# Substitutions in a minibinder for a DNA methyltransferase

Target, a DNA methyltransferase from Spirochaetales: MSTPSTMAVVDCVRAIPPGRVASYGSIAAMSGNPSGASGARQVARILHSMSRTHNLPWWRVVKKDGSIALSEEGGLDLQRQLLEEEGVAFMEGGRVDMEEFGFY

Starting binder: SQTREEIIADIELALKHFVNFAKMLLNFVKTRRMDADFAEELVQKAFNLRHAVFVRGAKHPDPKIAKAAKKAIRKLKKASRKFKRELKKIVAAQ

In silico complex, binder last:
Amino acid sequence: MSTPSTMAVVDCVRAIPPGRVASYGSIAAMSGNPSGASGARQVARILHSMSRTHNLPWWRVVKKDGSIALSEEGGLDLQRQLLEEEGVAFMEGGRVDMEEFGFY
Amino acid sequence: SQTREEIIADIELALKHFVNFAKMLLNFVKTRRMDADFAEELVQKAFNLRHAVFVRGAKHPDPKIAKAAKKAIRKLKKASRKFKRELKKIVAAQ
Repeated sequence: MSTPSTMAVVDCVRAIPPGRVASYGSIAAMSGNPSGASGARQVARILHSMSRTHNLPWWRVVKKDGSIALSEEGGLDLQRQLLEEEGVAFMEGGRVDMEEFGFY
Repeated sequence: SQTREEIIADIELALKHFVNFAKMLLNFVKTRRMDADFAEELVQKAFNLRHAVFVRGAKHPDPKIAKAAKKAIRKLKKASRKFKRELKKIVAAQ
């Protein structure tokens, strides 16, 4: 389970500071994983499997356009709440301004 | 199933990623994008994650894998010490 790719993604997700966000694709790029849709899907799988066991700040990871991914845990309201508690603002339409809040 | 060569390559790549991550964090602190204390915490977590894996590798029944993992532990510790020295220099210069 401790592949180099998984460890690198965990590192890069942990490095997103409070009040900032990063896209799945940018984390894939920063961690040395394939860019584009396949890398973004890999990051999503790692977050789904690893966030609880590694206490990852999963709520700081958003889609490229700043929208929040639908969660099987029903966590859309939770993710937005956690981000707002850290000072992240949502634009009309429920998207984060990636120019203002994007970290990578 | 992974071959001996694939396992050794994974160990070496995990170490390379750690070194690159530590360098990235030094740059973030130097450019004031990240607090030094936060960067140190992140490097410690990245170190612990790899150290645990490499310790298991050092106990692997294949002696070539065990040797590679033991070498990786030494290099990981060296890289962690270098990070701490470089971080202190950056902080002192700010």

Every structure and outcome here comes from computer prediction, and none has been measured in an experiment.

## Contacts near target R14 and P4

What does K45Y in the binder do to the interaction with the target?

Result: It is predicted to tighten the interaction. On binder helix 2, lysine packs against target R14. Tyrosine keeps that contact and also reaches target H54, packing against it and forming a hydrogen bond, which probably explains the gain. This variant becomes the current lead.

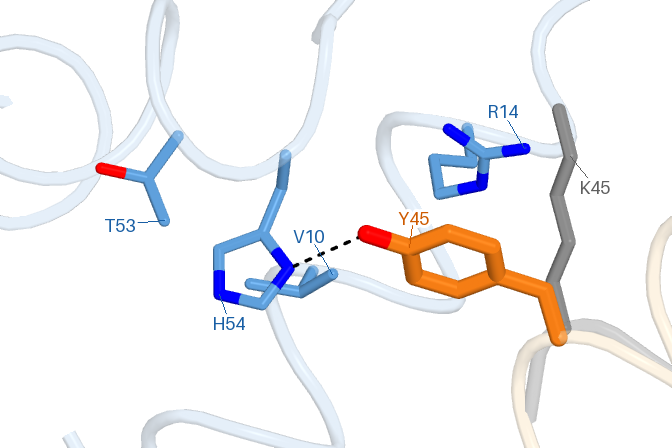
K45Y near target R14 and H54, with the old side chain gray, the new one orange and target residues blue. Only one of the repeated predictions is pictured each time, with dashes for its possible hydrogen bonds; the description keeps to bonds found in a majority of the models.

Would A14F disrupt binding?

Result: Yes, predicted binding falls. Alanine on binder helix 1 rests against target P4. Phenylalanine adds target T3 and M7, but binder Y45 stops packing against H54. The bulky ring may shift the binder at a cost elsewhere, and the lead keeps alanine.

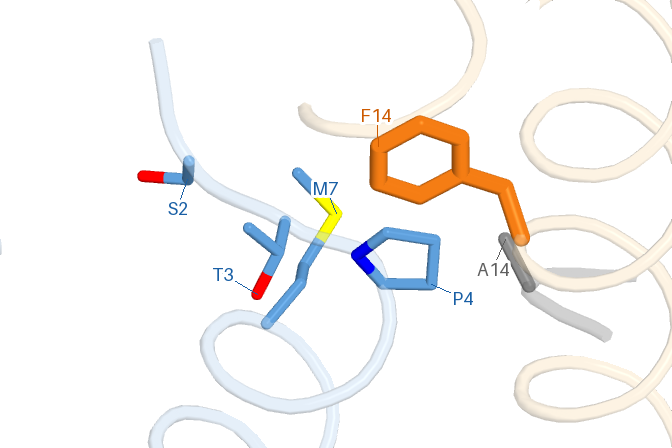
A14F beside target T3, P4 and M7.

## Around target D11 and F103

Is R50L worth making?

Result: Probably not, as predicted binding drops sharply. Arginine on binder helix 2 packs against target M7 and forms a salt bridge with target D11. Leucine cannot pair with that negative charge, a likely reason the variant has no reliable modelled placement.

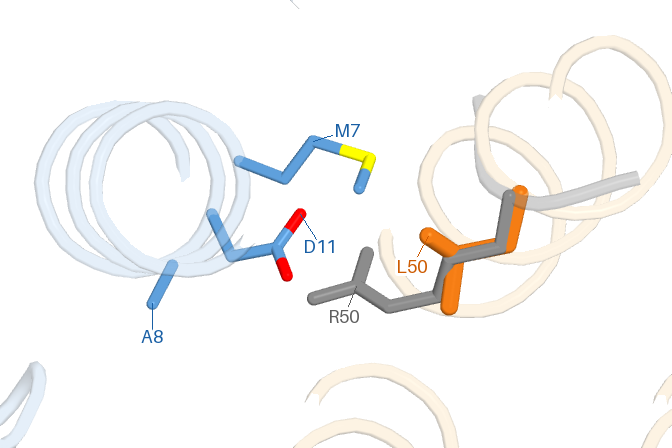
R50L laid onto the lead's pose, near target M7 and D11.

With F28S, would the binder hold the target more firmly?

Result: No, less firmly in the model. Phenylalanine on binder helix 1 lies against target F103 and Y104, whereas serine only grazes F103. Binder R33 gains packing on F103, and Y45 loses its packing on H54. A small polar group seems a poor match for this aromatic patch.

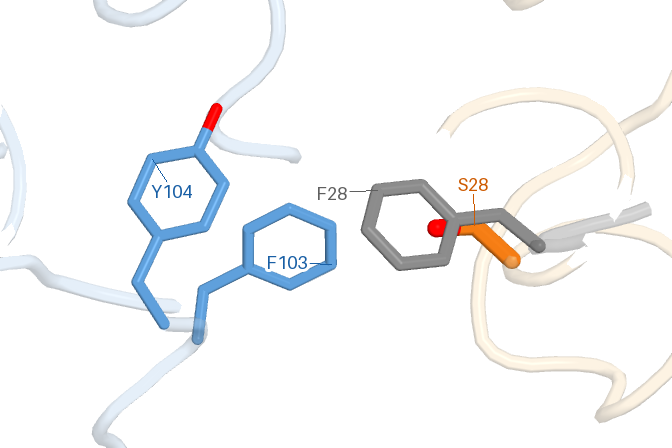
F28S beside target F103 and Y104.

How does R50E change binding?

Result: It severely erodes predicted binding, leaving the binder's position uncertain. Glutamate replaces the positive partner of target D11 with a negative charge, so repulsion probably compounds the loss of the salt bridge.

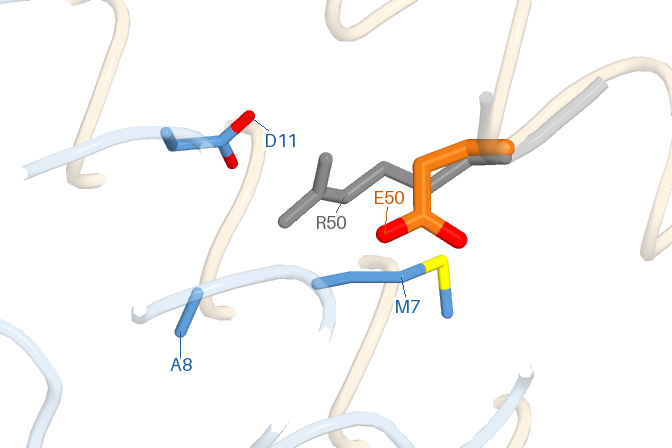
R50E laid onto the lead's pose, near target M7 and D11.

What does R50V do to the interaction?

Result: It is expected to loosen it greatly, and no dependable complex emerges. Short, uncharged valine cannot reproduce arginine's salt bridge with target D11 and has less reach toward M7.

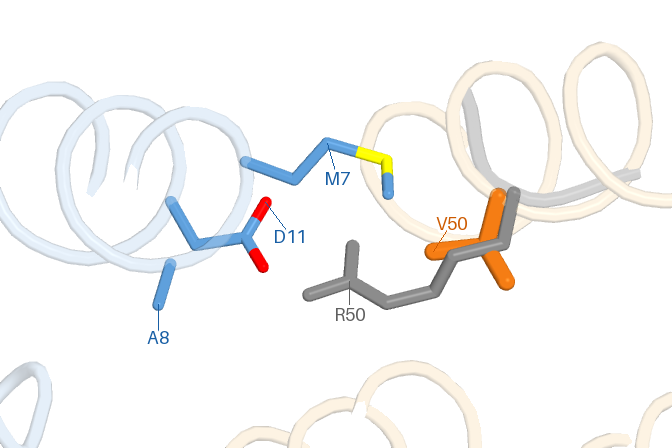
R50V laid onto the lead's pose, near target M7 and D11.

Would A46V disrupt binding?

Result: Yes, severely in the prediction, with no trustworthy placement of the binder. Alanine on binder helix 2 only brushes target D11. That light contact may conceal a tight space, too narrow for valine's branched side chain.

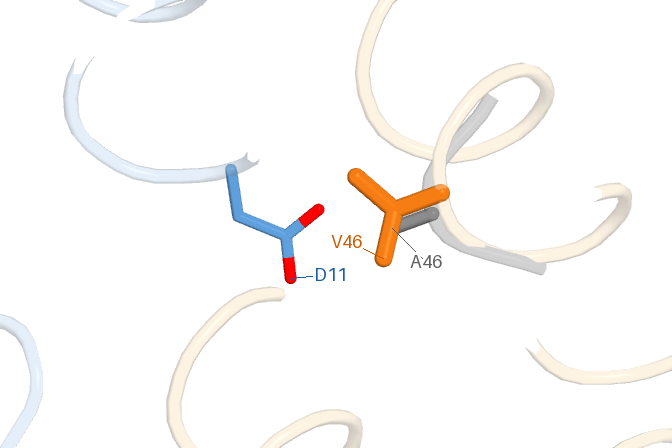
A46V laid onto the lead's pose, near target D11.

Is A46R a useful substitution?

Result: Probably not, since a steep fall in binding is predicted and the arrangement becomes uncertain. Arginine could in principle pair with target D11, which alanine hardly meets. Taken with valine, the outcome suggests that limited room outweighs charge here.

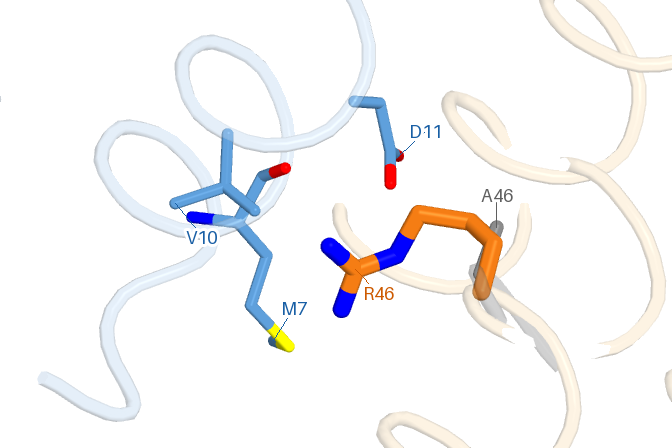
A46R laid onto the lead's pose, near target M7, V10 and D11.

Would F28V give a firmer hold?

Result: No, the predicted hold is far weaker. Valine still packs against target F103 but loses Y104, while binder F21 gains contact with target C12. Hydrophobicity alone apparently cannot replace the broad ring, though the contacts do not explain why valine fares worse than serine. The current lead still carries only K45Y.

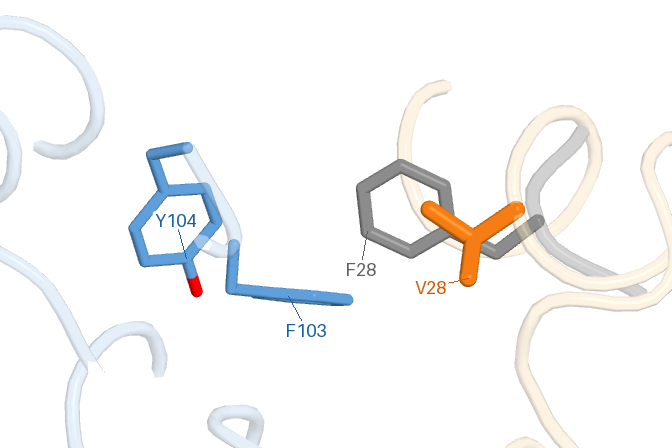
F28V beside target F103 and Y104.

## Binder helix 2 along target M7

How does L49Y change binding?

Result: It boosts predicted binding. In the current lead, leucine packs against target M1, M7 and H54. Tyrosine gives up M1, packs against target S2, M7, V10 and H54, and forms hydrogen bonds with S2 and H54. Binder A14 also gains contact with M7. A ring with a polar tip plausibly suits this partly polar surface. The current lead becomes K45Y+L49Y.

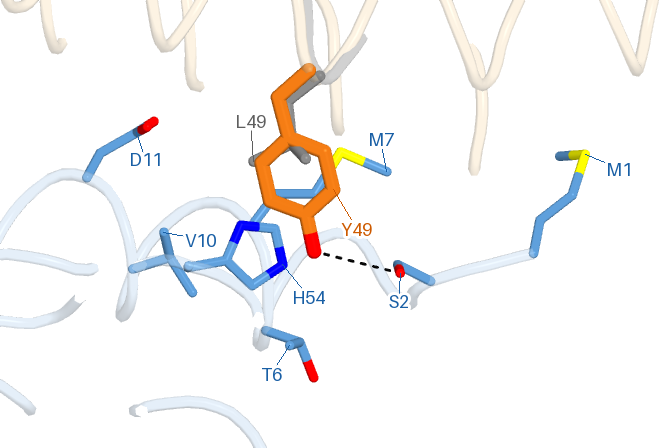
L49Y among target M1, S2, M7, V10 and H54.

What does Y49Q do to the interaction?

Result: Nothing notable, as the predicted interaction holds. Glutamine keeps only the packing against target M7 and loses both hydrogen bonds. Binder R56 picks up target M1, while binder A14 loses M7. The contacts do not readily explain this tolerance, which cautions against crediting tyrosine's gain to its hydrogen bonds. The lead retains Y49.

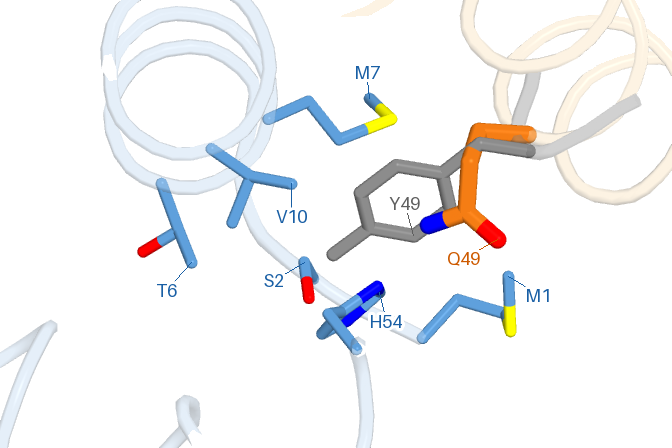
Y49Q near target S2, M7, V10 and H54.

Would R50Y disrupt binding?

Result: Yes, predicted binding is badly disrupted. Tyrosine still packs against target M7 but offers D11 a hydrogen bond in place of the salt bridge. The hydrogen bonds from binder Y45 to H54 and Y49 to S2 disappear, as does binder A14's contact with M7. A neutral donor seems unable to stand in for arginine's charge.

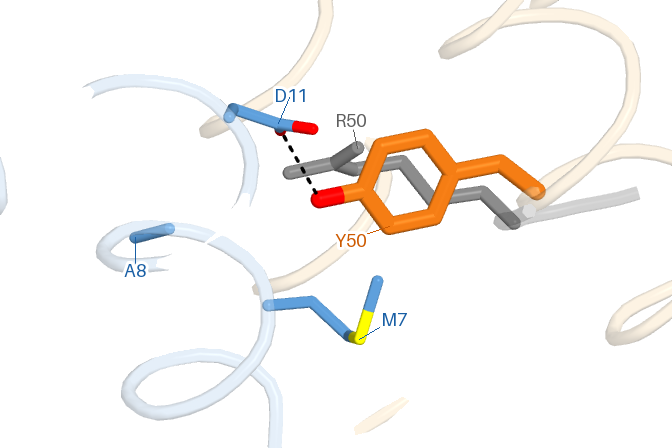
R50Y beside target M7 and D11.

Is R50V worth making now that the lead carries Y49?

Result: Probably not, because predicted binding again plunges and the binder cannot be placed reliably. The neighboring tyrosine apparently does not make up for losing arginine's pairing with target D11.

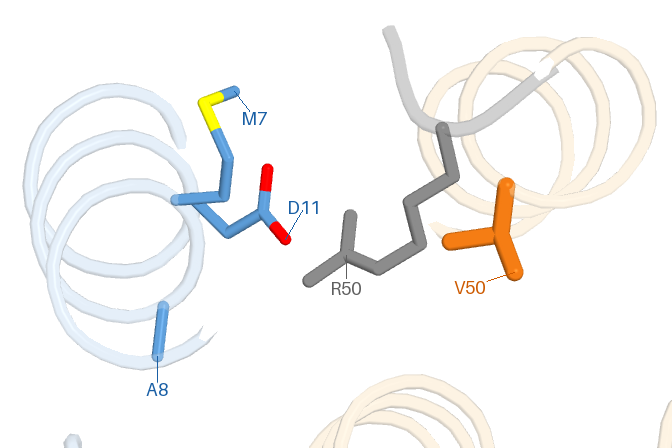
R50V laid onto the lead's pose, near target M7 and D11.

With A46G, would the binder hold on more firmly?

Result: No, about as firmly as before in the model. Glycine, like alanine, just skims target D11. Tolerance of a smaller residue fits the idea that this position mainly needs to leave room. The lead keeps A46.

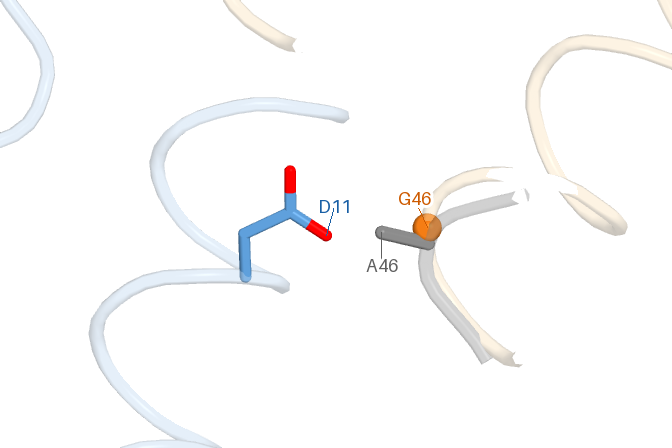
A46G beside target D11.

## Binder helix 1 beside target P4

How does D10V in the binder change binding?

Result: It erodes predicted binding. Aspartate packs against target P4. Valine keeps that contact and adds target M1, while binder F38 gains target A15. These added contacts do not account for the decline, though valine's poorer fit to helices could contribute.

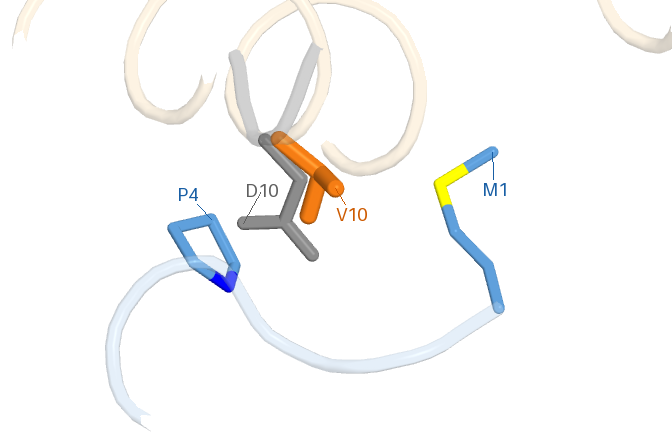
Binder D10V beside target M1 and P4.

What does A14G do to the interaction?

Result: It is predicted to loosen it drastically, and no credible complex is found. In the current lead, alanine's methyl group packs against target P4 and M7. Glycine removes that group and may also make the helix more flexible. Since phenylalanine fares poorly too, the site seems to favor a small, snug side chain.

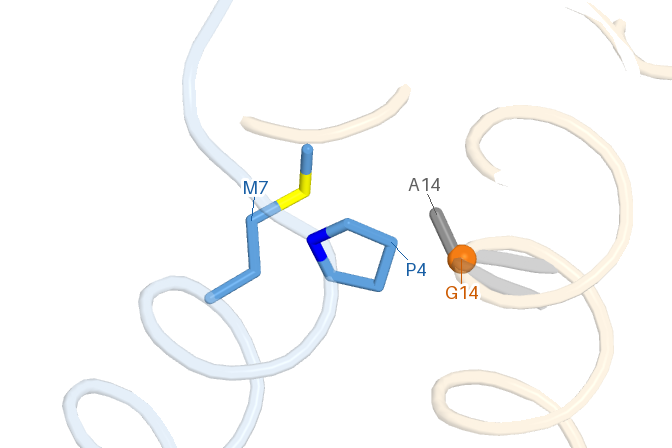
A14G laid onto the lead's pose, near target P4 and M7.

## What this target wants from a binder

The best design overall is K45Y+L49Y, with a confidently modelled interface and far better predicted binding than the starting binder.

Final binder: SQTREEIIADIELALKHFVNFAKMLLNFVKTRRMDADFAEELVQYAFNYRHAVFVRGAKHPDPKIAKAAKKAIRKLKKASRKFKRELKKIVAAQ

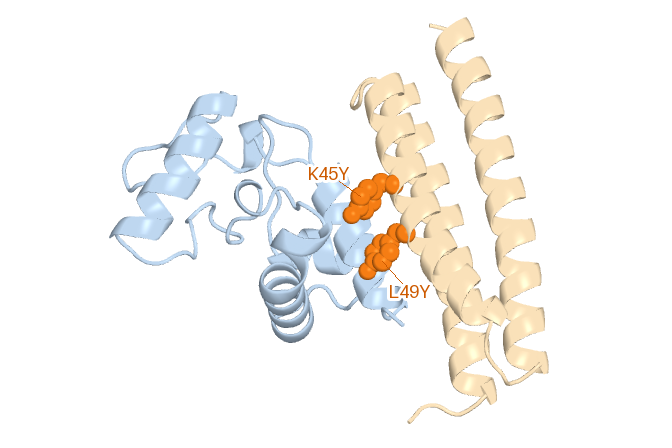
The whole final complex, with the target pale blue, the binder pale orange and the side chains that differ from the start shown as orange spheres.

On binder helix 2, the predictions favor arginine at position 50 to pair with target D11, and tyrosine at 45 to span target R14 and H54. At 49 they favor tyrosine over leucine, with glutamine doing about as well. Position 46 is best kept as small as alanine or glycine.

On binder helix 1, they favor phenylalanine at 28 against target F103 and Y104, alanine at 14 against target P4 and M7, and aspartate over valine at 10. Other modelled contacts go untested, including binder H17's hydrogen bond to the backbone of target P4, binder R33's to the backbone of F103, and binder L42's packing against target R14 and A15.

The predictions argue against removing or reversing the charge at binder position 50, enlarging 46, shrinking 28, or moving 14 far in size either way. Extra contacts alone do not assure better predicted binding, as A14F and D10V show.